# Nanobody substitutions against a bacterial EthD family reductase

The target is a bacterial EthD family reductase: MASLSVVYPRSPGATFDYDYYRTKHMPLVGQRWGDAGLTGGEALLGKFGPDGSQAPYFAIGIIHFDTSDSLRAALDGEHASEVIGDIRNFTDVQPIIQINERFVPEI

The starting nanobody, numbered sequentially along its chain: EVQLVESGGGLVQPGGSLRLSCVGSGRTSHIWDMGWYRQAPGQEPEFLARIGPNGRTNYADSVKGRFTISRDLAKSTVYLQMDYLKPEDTAVYYCNAKLVLSPEDAWGQGTQVTVSS

Folding the sequences together gives this model.
């Protein structure tokens, strides 16, 4: 099990369109990568630091795949240009992206 | 992958103008922003100008008012208009792109600009 994490760091003067992200970008991810081994996803929208301070990230998107091979294939596939290219439509913050091994503990 | 190719360098007299071009190819949808740097012999690379995904520009103080960055999104091309050139502007000029899927930037091979009589 593998996951792609996409972190949008807050910086002075930067913008993030939460409505576009919710209603356009995340649905696009599902539409374009749904048949590529996508098993789910979530977005964590920044509210505050634990002390009430400004959240350091606008958002953290997490996209789950059944295998690391299917995740790699999605990033290298025919839809990646559209999904990645859409990021500029909702933010001027360069995202930080990494591939992760997914661990789901019993809790 | 993303490849960047600069052009438009050359020899120009002081007070003259040049327009540099940088064409991106390959996975150009993965380009986040594009910019220009220069490096004179024996010096560290110097940031000159950058244009972000929303079209916002940023300039180094040393070139503000003389250099203008612009782009053509359809051609994945960025330009640097250089006016009122001085001998101190003599350097190799490099195109740079920050990439969405990589922490390492893409760089062109550079184009020589020489400002001399």
């Amino acid at each position: 099990m593998a996951s792609l994490s996409v972190v949008y760091p807050r910086s002075p003067g930067a913008t993030f369109d939460y409505d576009y992200y919710r209603t356009k970008h995340m649905p696009l991810v599902g539409q374009r990568w749904g048949d590529a081994g996508l098993t789910g996803g979530e977005a964590l929208l920044g509210k505050f630091g634990p002390d009430g301070s400004q959240a350091p990230y606008f958002a953290i998107g997490i996209i789950h795949f059944d295998t690391s091979d299917s995740l790699r294939a999605a990033l290298d596939g025919e839809h990646a240009s559209e999904v990645i290219g859409d990021i500029r439509n909702f933010t001027d913050v360069q995202p930080i992206i990494q591939i992760n091994e997914r661990f789901v503990p019993e809790i | 992958e993303v490849q960047l190719v600069e052009s438009g360098g050359g020899l120009v007299q002081p007070g003259g103008s040049l327009r540099l071009s940088c064409v991106g190819s390959g996975r150009t949808s993965h380009i986040w922003d594009m910019g220009w740097y220069r490096q004179a012999p024996g010096q560290e690379p110097e940031f000159l100008a950058r244009i972000g995904p929303n079209g916002r520009t940023n300039y180094a103080d040393s070139v503000k008012g003389r250099f203008t960055i612009s782009r053509d999104l359809a051609k994945s091309t960025v330009y640097l208009q250089m006016d009122y050139l001085k001998p101190e502007d003599t350097a190799v000029y490099y195109c740079n792109a920050k990439l969405v899927l990589s922490p390492e930037d893409a760089w062109g091979q550079g184009t020589q600009v020489t400002v001399s009589s």

All structures and binding effects here are model predictions, and experiments might show something different.

## The three binding loops

Is complex formation with the target favored or disfavored by H30->F + K98->H? Favored, the prediction says. In the binder's CDR1, H30 rests against target I84, whereas F30 also covers A80 and S81, a largely nonpolar helical patch that suits a phenyl ring. In CDR3, H98 only grazes target Q94, against which K98 packs. The broader contact at 30 is the likelier source of the gain, though the substitutions are not separated. This mutant becomes the incumbent, the best design so far, on which the next mutant is built.

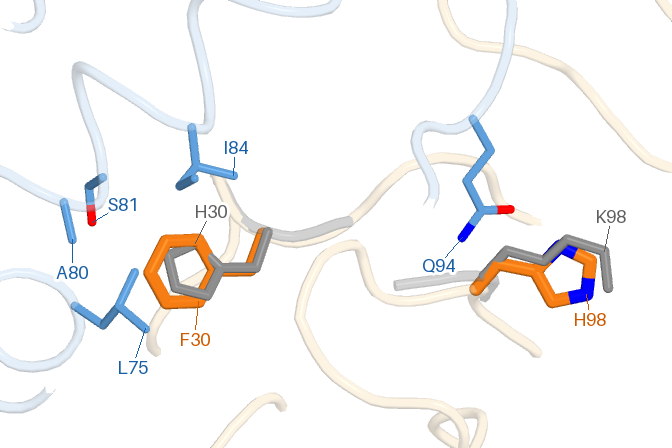
H30->F + K98->H near target A80, S81, I84 and Q94, with old side chains gray, new ones orange and target residues blue. These views use one predicted model apiece and draw its polar contacts as dashes; the text counts only contacts that most of the models share.

Assume W32->Q + P53->H are introduced. Is binding predicted to drop? Yes, steeply, and the model finds no reliable placement for the binder. W32 in CDR1 lies against target I87, R88 and the loop from T91 to P95, while P53 in CDR2 only brushes R88 and D92. Glutamine probably cannot replace so broad a ring, though histidine may contribute to the loss.

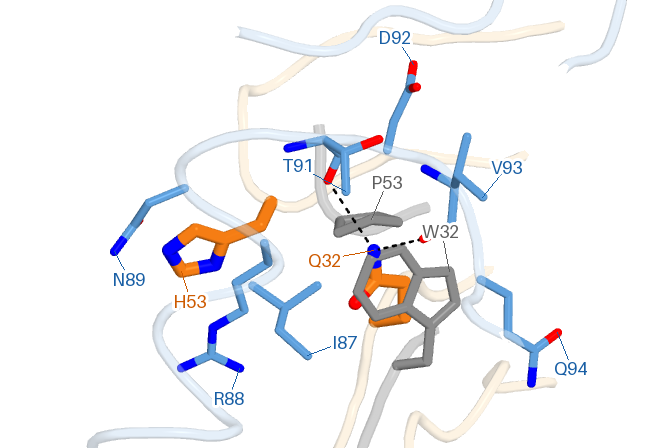
W32->Q + P53->H near target I87, R88 and T91 to Q94.

Were the binder to carry V100->Y, how would it fare against the incumbent? Likely far worse, with no dependable docking. V100 in CDR3 packs against target I84, one branched hydrocarbon against another. A long, polar-tipped ring may simply not fit there.

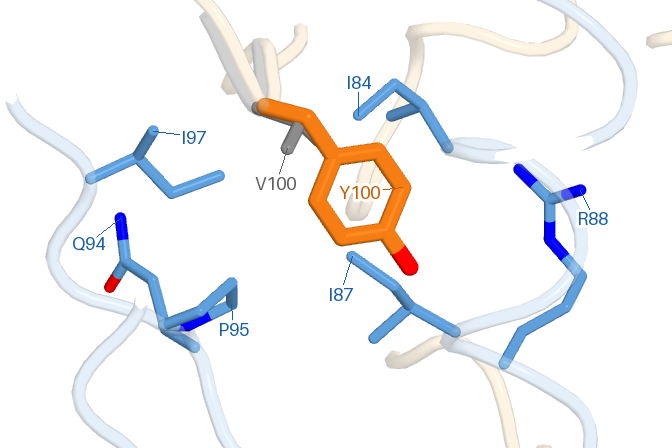
V100->Y near target I84, P95 and I97.

Rank R27->L + F30->Y against the incumbent: which binds more strongly? The incumbent, by prediction. R27 in CDR1 hydrogen-bonds to the backbone of target L75 and leans on D76, while leucine holds no lasting contact. Y30 makes its own bond to the L75 backbone and keeps A80 and I84, but loses S81. The new bond apparently does not repay these losses.

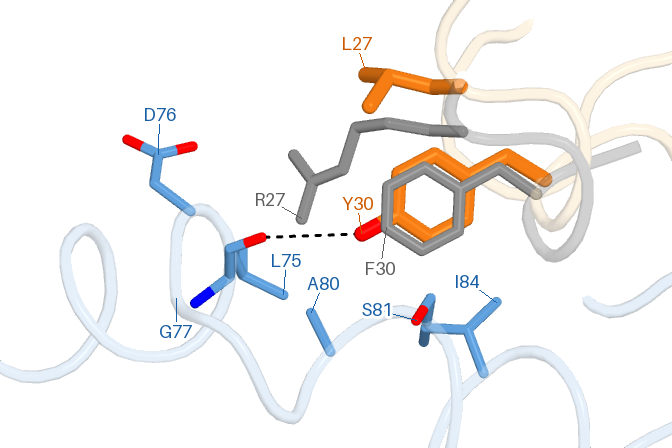
R27->L + F30->Y near target L75, D76, A80, S81 and I84.

Which better describes the R56->L + L99->S mutant, a stronger binder or a weaker one? A much weaker one is predicted, and its position on the target is uncertain. In the incumbent, R56 in CDR2 just reaches target G13, and L99 in CDR3 bonds to Q94 through its backbone, as serine could in principle. These contacts do not explain so large a loss.

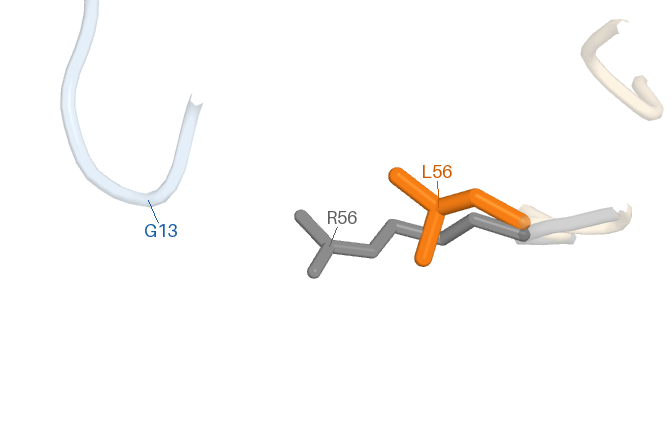
R56->L near target G13, with the mutant laid onto the earlier design's pose.

## CDR1 and the target's helical surface

Does S29->H favor or disfavor complex formation? It strongly disfavors it in the model. Binder S29 sits against target S81 and hydrogen-bonds through its backbone to R88. Histidine keeps the S81 contact but loses the bond, while binder L101 picks up target L75. A bulky ring so near the helix probably displaces the loop.

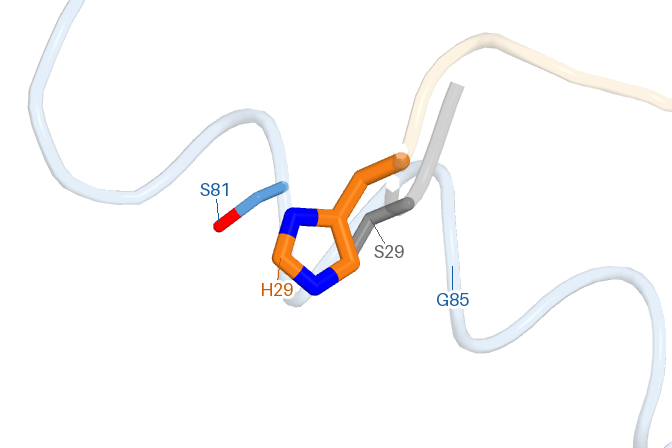
S29->H near target S81 and G85.

Suppose we introduce F30->M + P53->D. Should we expect binding to drop? Yes, a large drop is predicted, with no convincing complex. Flexible methionine replaces the flat ring on target A80, S81 and I84, and aspartate brings negative charge near target D92 while removing proline's constraint on CDR2. Either could be responsible.

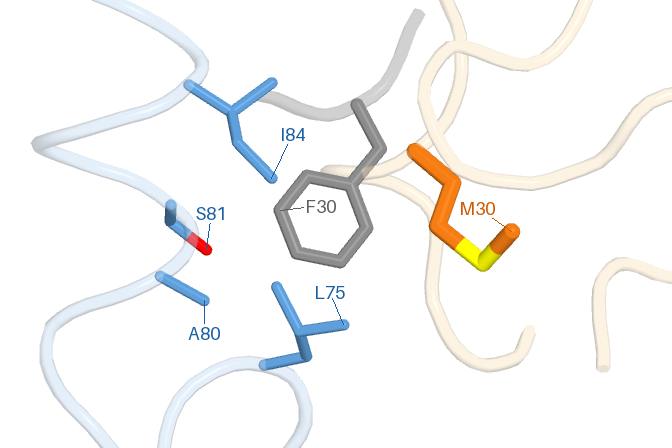
F30->M near target A80, S81 and I84.

How would a binder carrying S29->D + L99->V fare relative to the incumbent? Likely worse. D29 still touches target S81 but loses the backbone bond to R88, and V99 loses the one to Q94. Binder R27 also lets go of target L75. Binder H98 gains a hydrogen bond to Q94 and P53 settles against R88, seemingly too little to compensate.

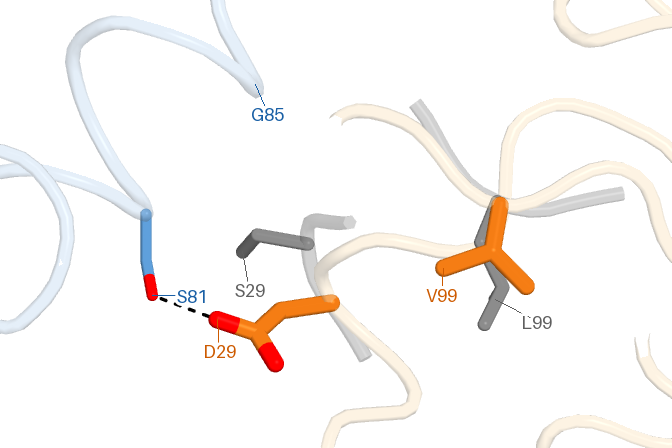
S29->D + L99->V, with target S81 and G85 drawn.

Which binds more strongly, S29->P + F30->V or the incumbent? The incumbent is predicted to. Proline stays against target S81 without the bond to R88, and valine appears too short to hold the patch that F30 covers. Farther off, binder W32 loses target T91 and binder N54 loses D92, suggesting that changes in CDR1 can unsettle CDR2.

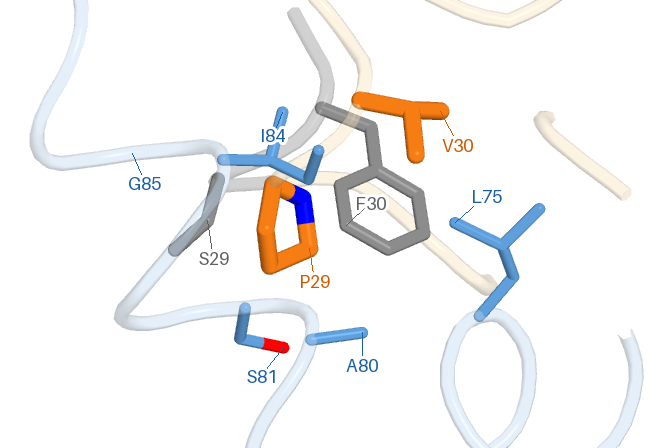
S29->P + F30->V near target A80, S81, I84 and G85.

## Around the target loop from T91 to P95

Is the W32->Y mutant a stronger binder than the incumbent, or a weaker one? Far weaker by prediction, with no trustworthy binding arrangement. Tyrosine is aromatic, but it offers less surface to target I87, R88 and the adjoining loop, and its hydroxyl may lack a partner. This single substitution shows how much the model relies on the tryptophan.

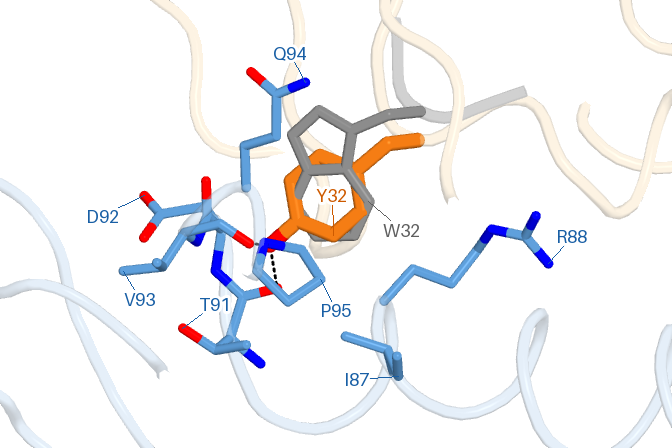
W32->Y near target I87, R88 and T91 to P95.

Is complex formation favored or disfavored by W32->F + N54->S? The prediction is that it is disfavored. F32 keeps much of the tryptophan's footprint but misses target I87 and T91. In CDR2, S54 bonds to target D92 through both side chain and backbone, although it loses the packing N54 has there. The smaller ring plausibly costs binding. Why this fares less badly than tyrosine is unsettled, since either the absent hydroxyl or the serine could help.

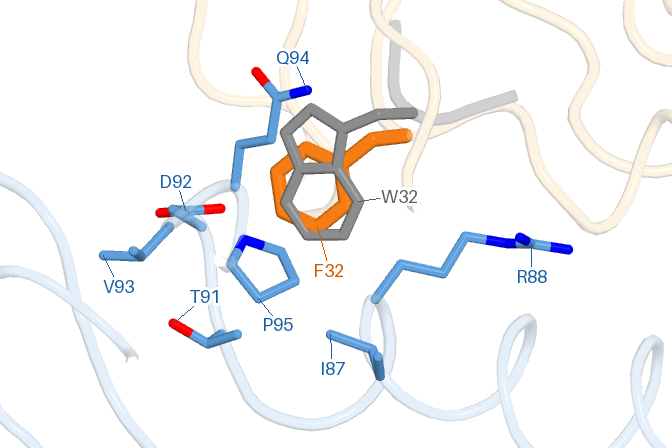
W32->F near target I87, R88 and T91 to P95.

Assume N54->Q is introduced alone. Is binding predicted to drop? No, it is predicted to rise. Binder N54 hydrogen-bonds to target D92. Glutamine, longer by a methylene, bonds instead to the backbone of R88 and T91 while still packing on D92, and binder P53 moves against R88. The extra reach seems to let the amide grip the main chain where helix gives way to loop. This mutant is the new incumbent.

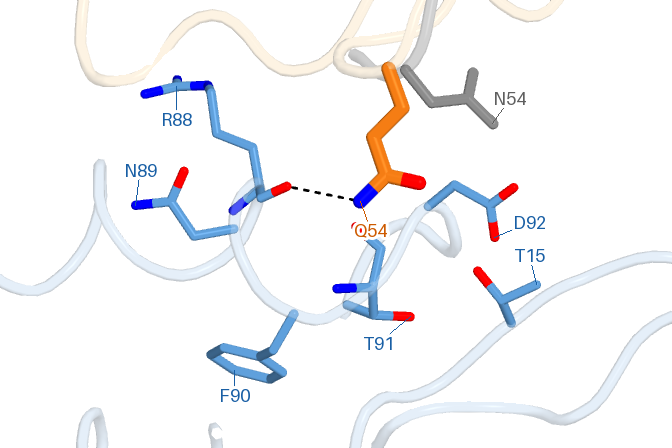
N54->Q near target R88, T91 and D92.

## The helical patch and its flanks

Were the binder to carry S29->N + L101->F, how would it compare with this incumbent? Likely much worse, and the model cannot settle where it sits. Binder S29 lies against target S81 with its backbone bonded to R88, and L101 in CDR3 rests on I97, in a target strand. Both side chains grow, so crowding at either site is plausible.

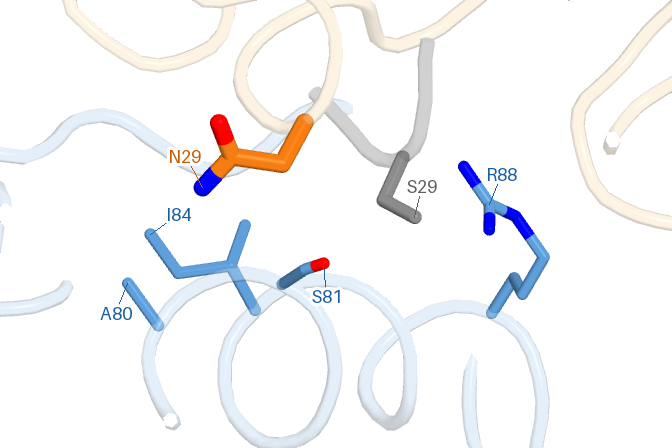
S29->N near target S81, I84 and R88.

Rank F30->H + R56->I against the incumbent: which holds the target more tightly? The incumbent, in the model. Restoring histidine at 30 keeps target I84 but gives up A80. In this incumbent, R56 forms a salt bridge with target D92 and bonds to the backbone of G13. Isoleucine can do neither and only skims D92, and binder P53 loses R88. Both substitutions remove contacts, so their shares are unknown.

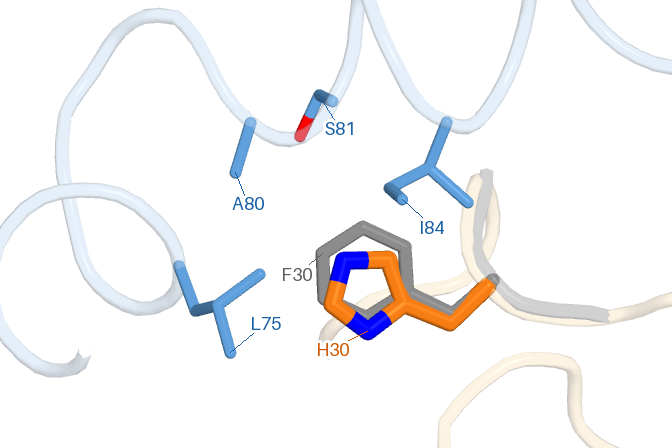
F30->H near target A80, S81 and I84.

Does P53->L + E104->A give a stronger binder or a weaker one? A far weaker one is expected, with no well-defined complex. Binder P53 packs against target R88, while E104 in CDR3 makes no persistent contact. Leucine may crowd R88 or loosen CDR2, though an indirect effect of losing the glutamate is possible.

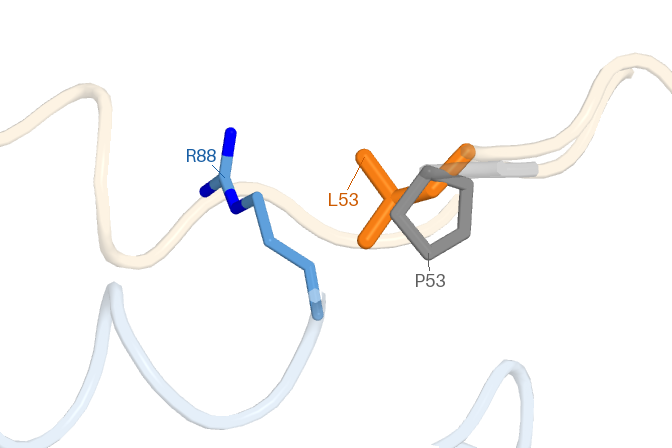
P53->L near target R88.

## Target I97 and the neighboring helix

Do I31->T + L101->Y favor complex formation or disfavor it? They are predicted to disfavor it. I31 in CDR1 has only a glancing contact with target R88, which threonine does not sustain. Y101 hardly reaches target I97, where leucine packs, although binder H98 gains contact with Q94. The isoleucine seems better matched by an aliphatic partner.

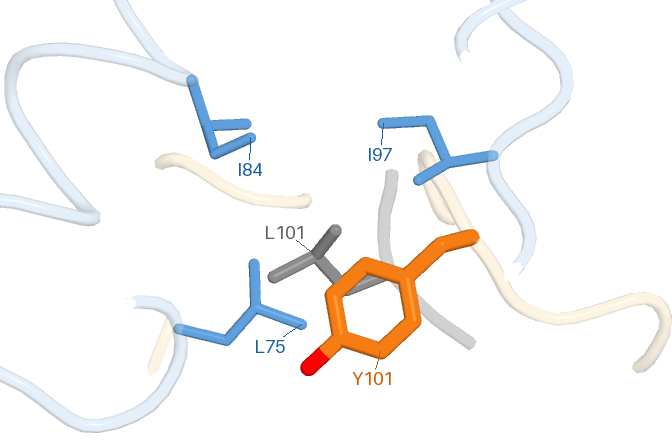
L101->Y near target L75, I84 and I97.

Now assume L101->Y comes alone. Is binding predicted to drop? Yes, and sharply. Tyrosine makes no stable contact with the target, and binder F30 loses target A80, though V100 gains P95. This isolates the tyrosine as costly. The contacts do not explain why the loss is milder alongside I31->T.

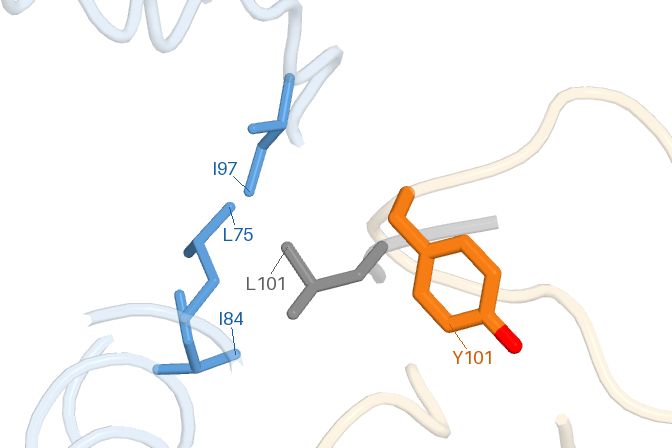
L101->Y alone near target L75, I84 and I97.

How would H98->L + V100->Y fare against the incumbent? Likely far worse, again without a credible placement. Binder H98 scarcely meets target Q94, whereas V100 now packs against both I84 and I97. Tyrosine at 100 is already very costly alone in an earlier design, so it could account for the result, and we learn little about leucine at 98.

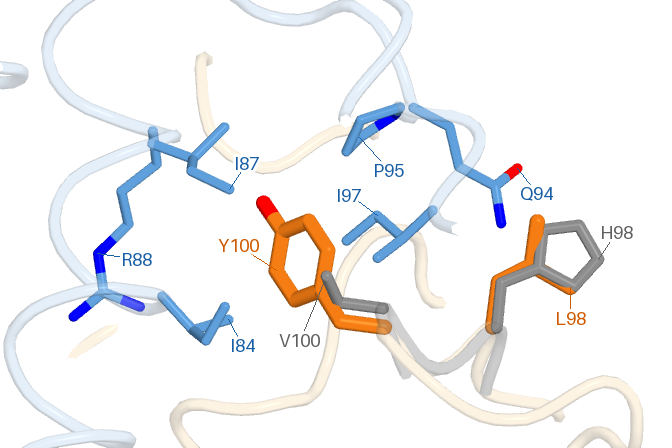
H98->L + V100->Y near target I84, Q94, P95 and I97.

Rank S29->G + G52->S against the incumbent: which binds more strongly? The mutant appears stronger. G29 trades serine's packing on target S81 and its bond to R88 for backbone hydrogen bonds with S81 and G85, perhaps because a residue without a side chain can lie closer to the helix. In CDR2, G52 has no regular partner, whereas S52 hydrogen-bonds to target D92. Binder R27 also gains contact with target D76, framework L73 with R88, and V100 with P95. Neither substitution is tested alone, and both are kept.

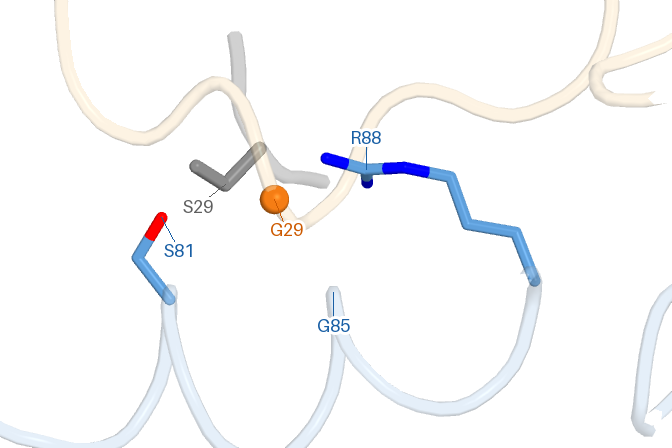
S29->G near target S81, G85 and R88.

## What the target asks of a binder

That last mutant is the best overall, carrying S29->G + H30->F + G52->S + N54->Q + K98->H. It is predicted to bind far better than the start, with moderate confidence in the modelled interface.

Its sequence is: EVQLVESGGGLVQPGGSLRLSCVGSGRTGFIWDMGWYRQAPGQEPEFLARISPQGRTNYADSVKGRFTISRDLAKSTVYLQMDYLKPEDTAVYYCNAHLVLSPEDAWGQGTQVTVSS

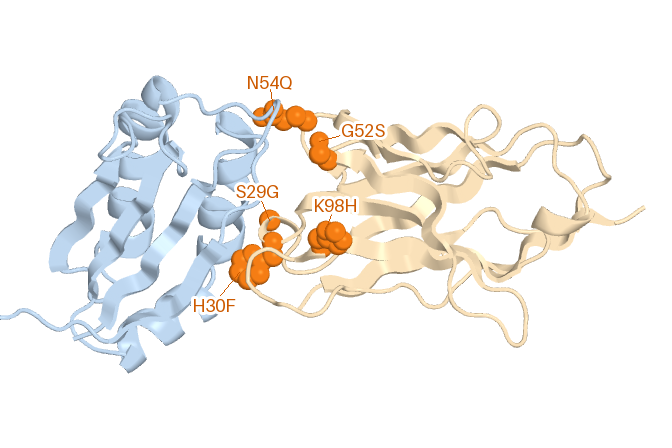
The whole final complex, with the target pale blue, the binder pale orange and side chains that differ from the start as orange spheres.

The predictions favor a nonpolar center: tryptophan at binder position 32 across target I87, R88 and T91 to P95, phenylalanine at 30 on A80, S81 and I84, valine at 100 against I84, P95 and I97, and leucine at 101 on I97.

Around it they favor polar groups of suitable reach. Glutamine at binder position 54 bonds to the backbone of target R88 and T91, serine at 52 and arginine at 56 engage D92, and arginine at 27 bonds to the backbone of L75 and G77. The backbone of binder L99 holds target Q94, and position 29 does best as glycine when paired with S52.

They argue against smaller rings at 32, tyrosine at 100 or 101, and anything larger than serine at 29. Replacing binder P53, L99 or either arginine also accompanies predicted losses, though only in paired substitutions, so that caution is less certain.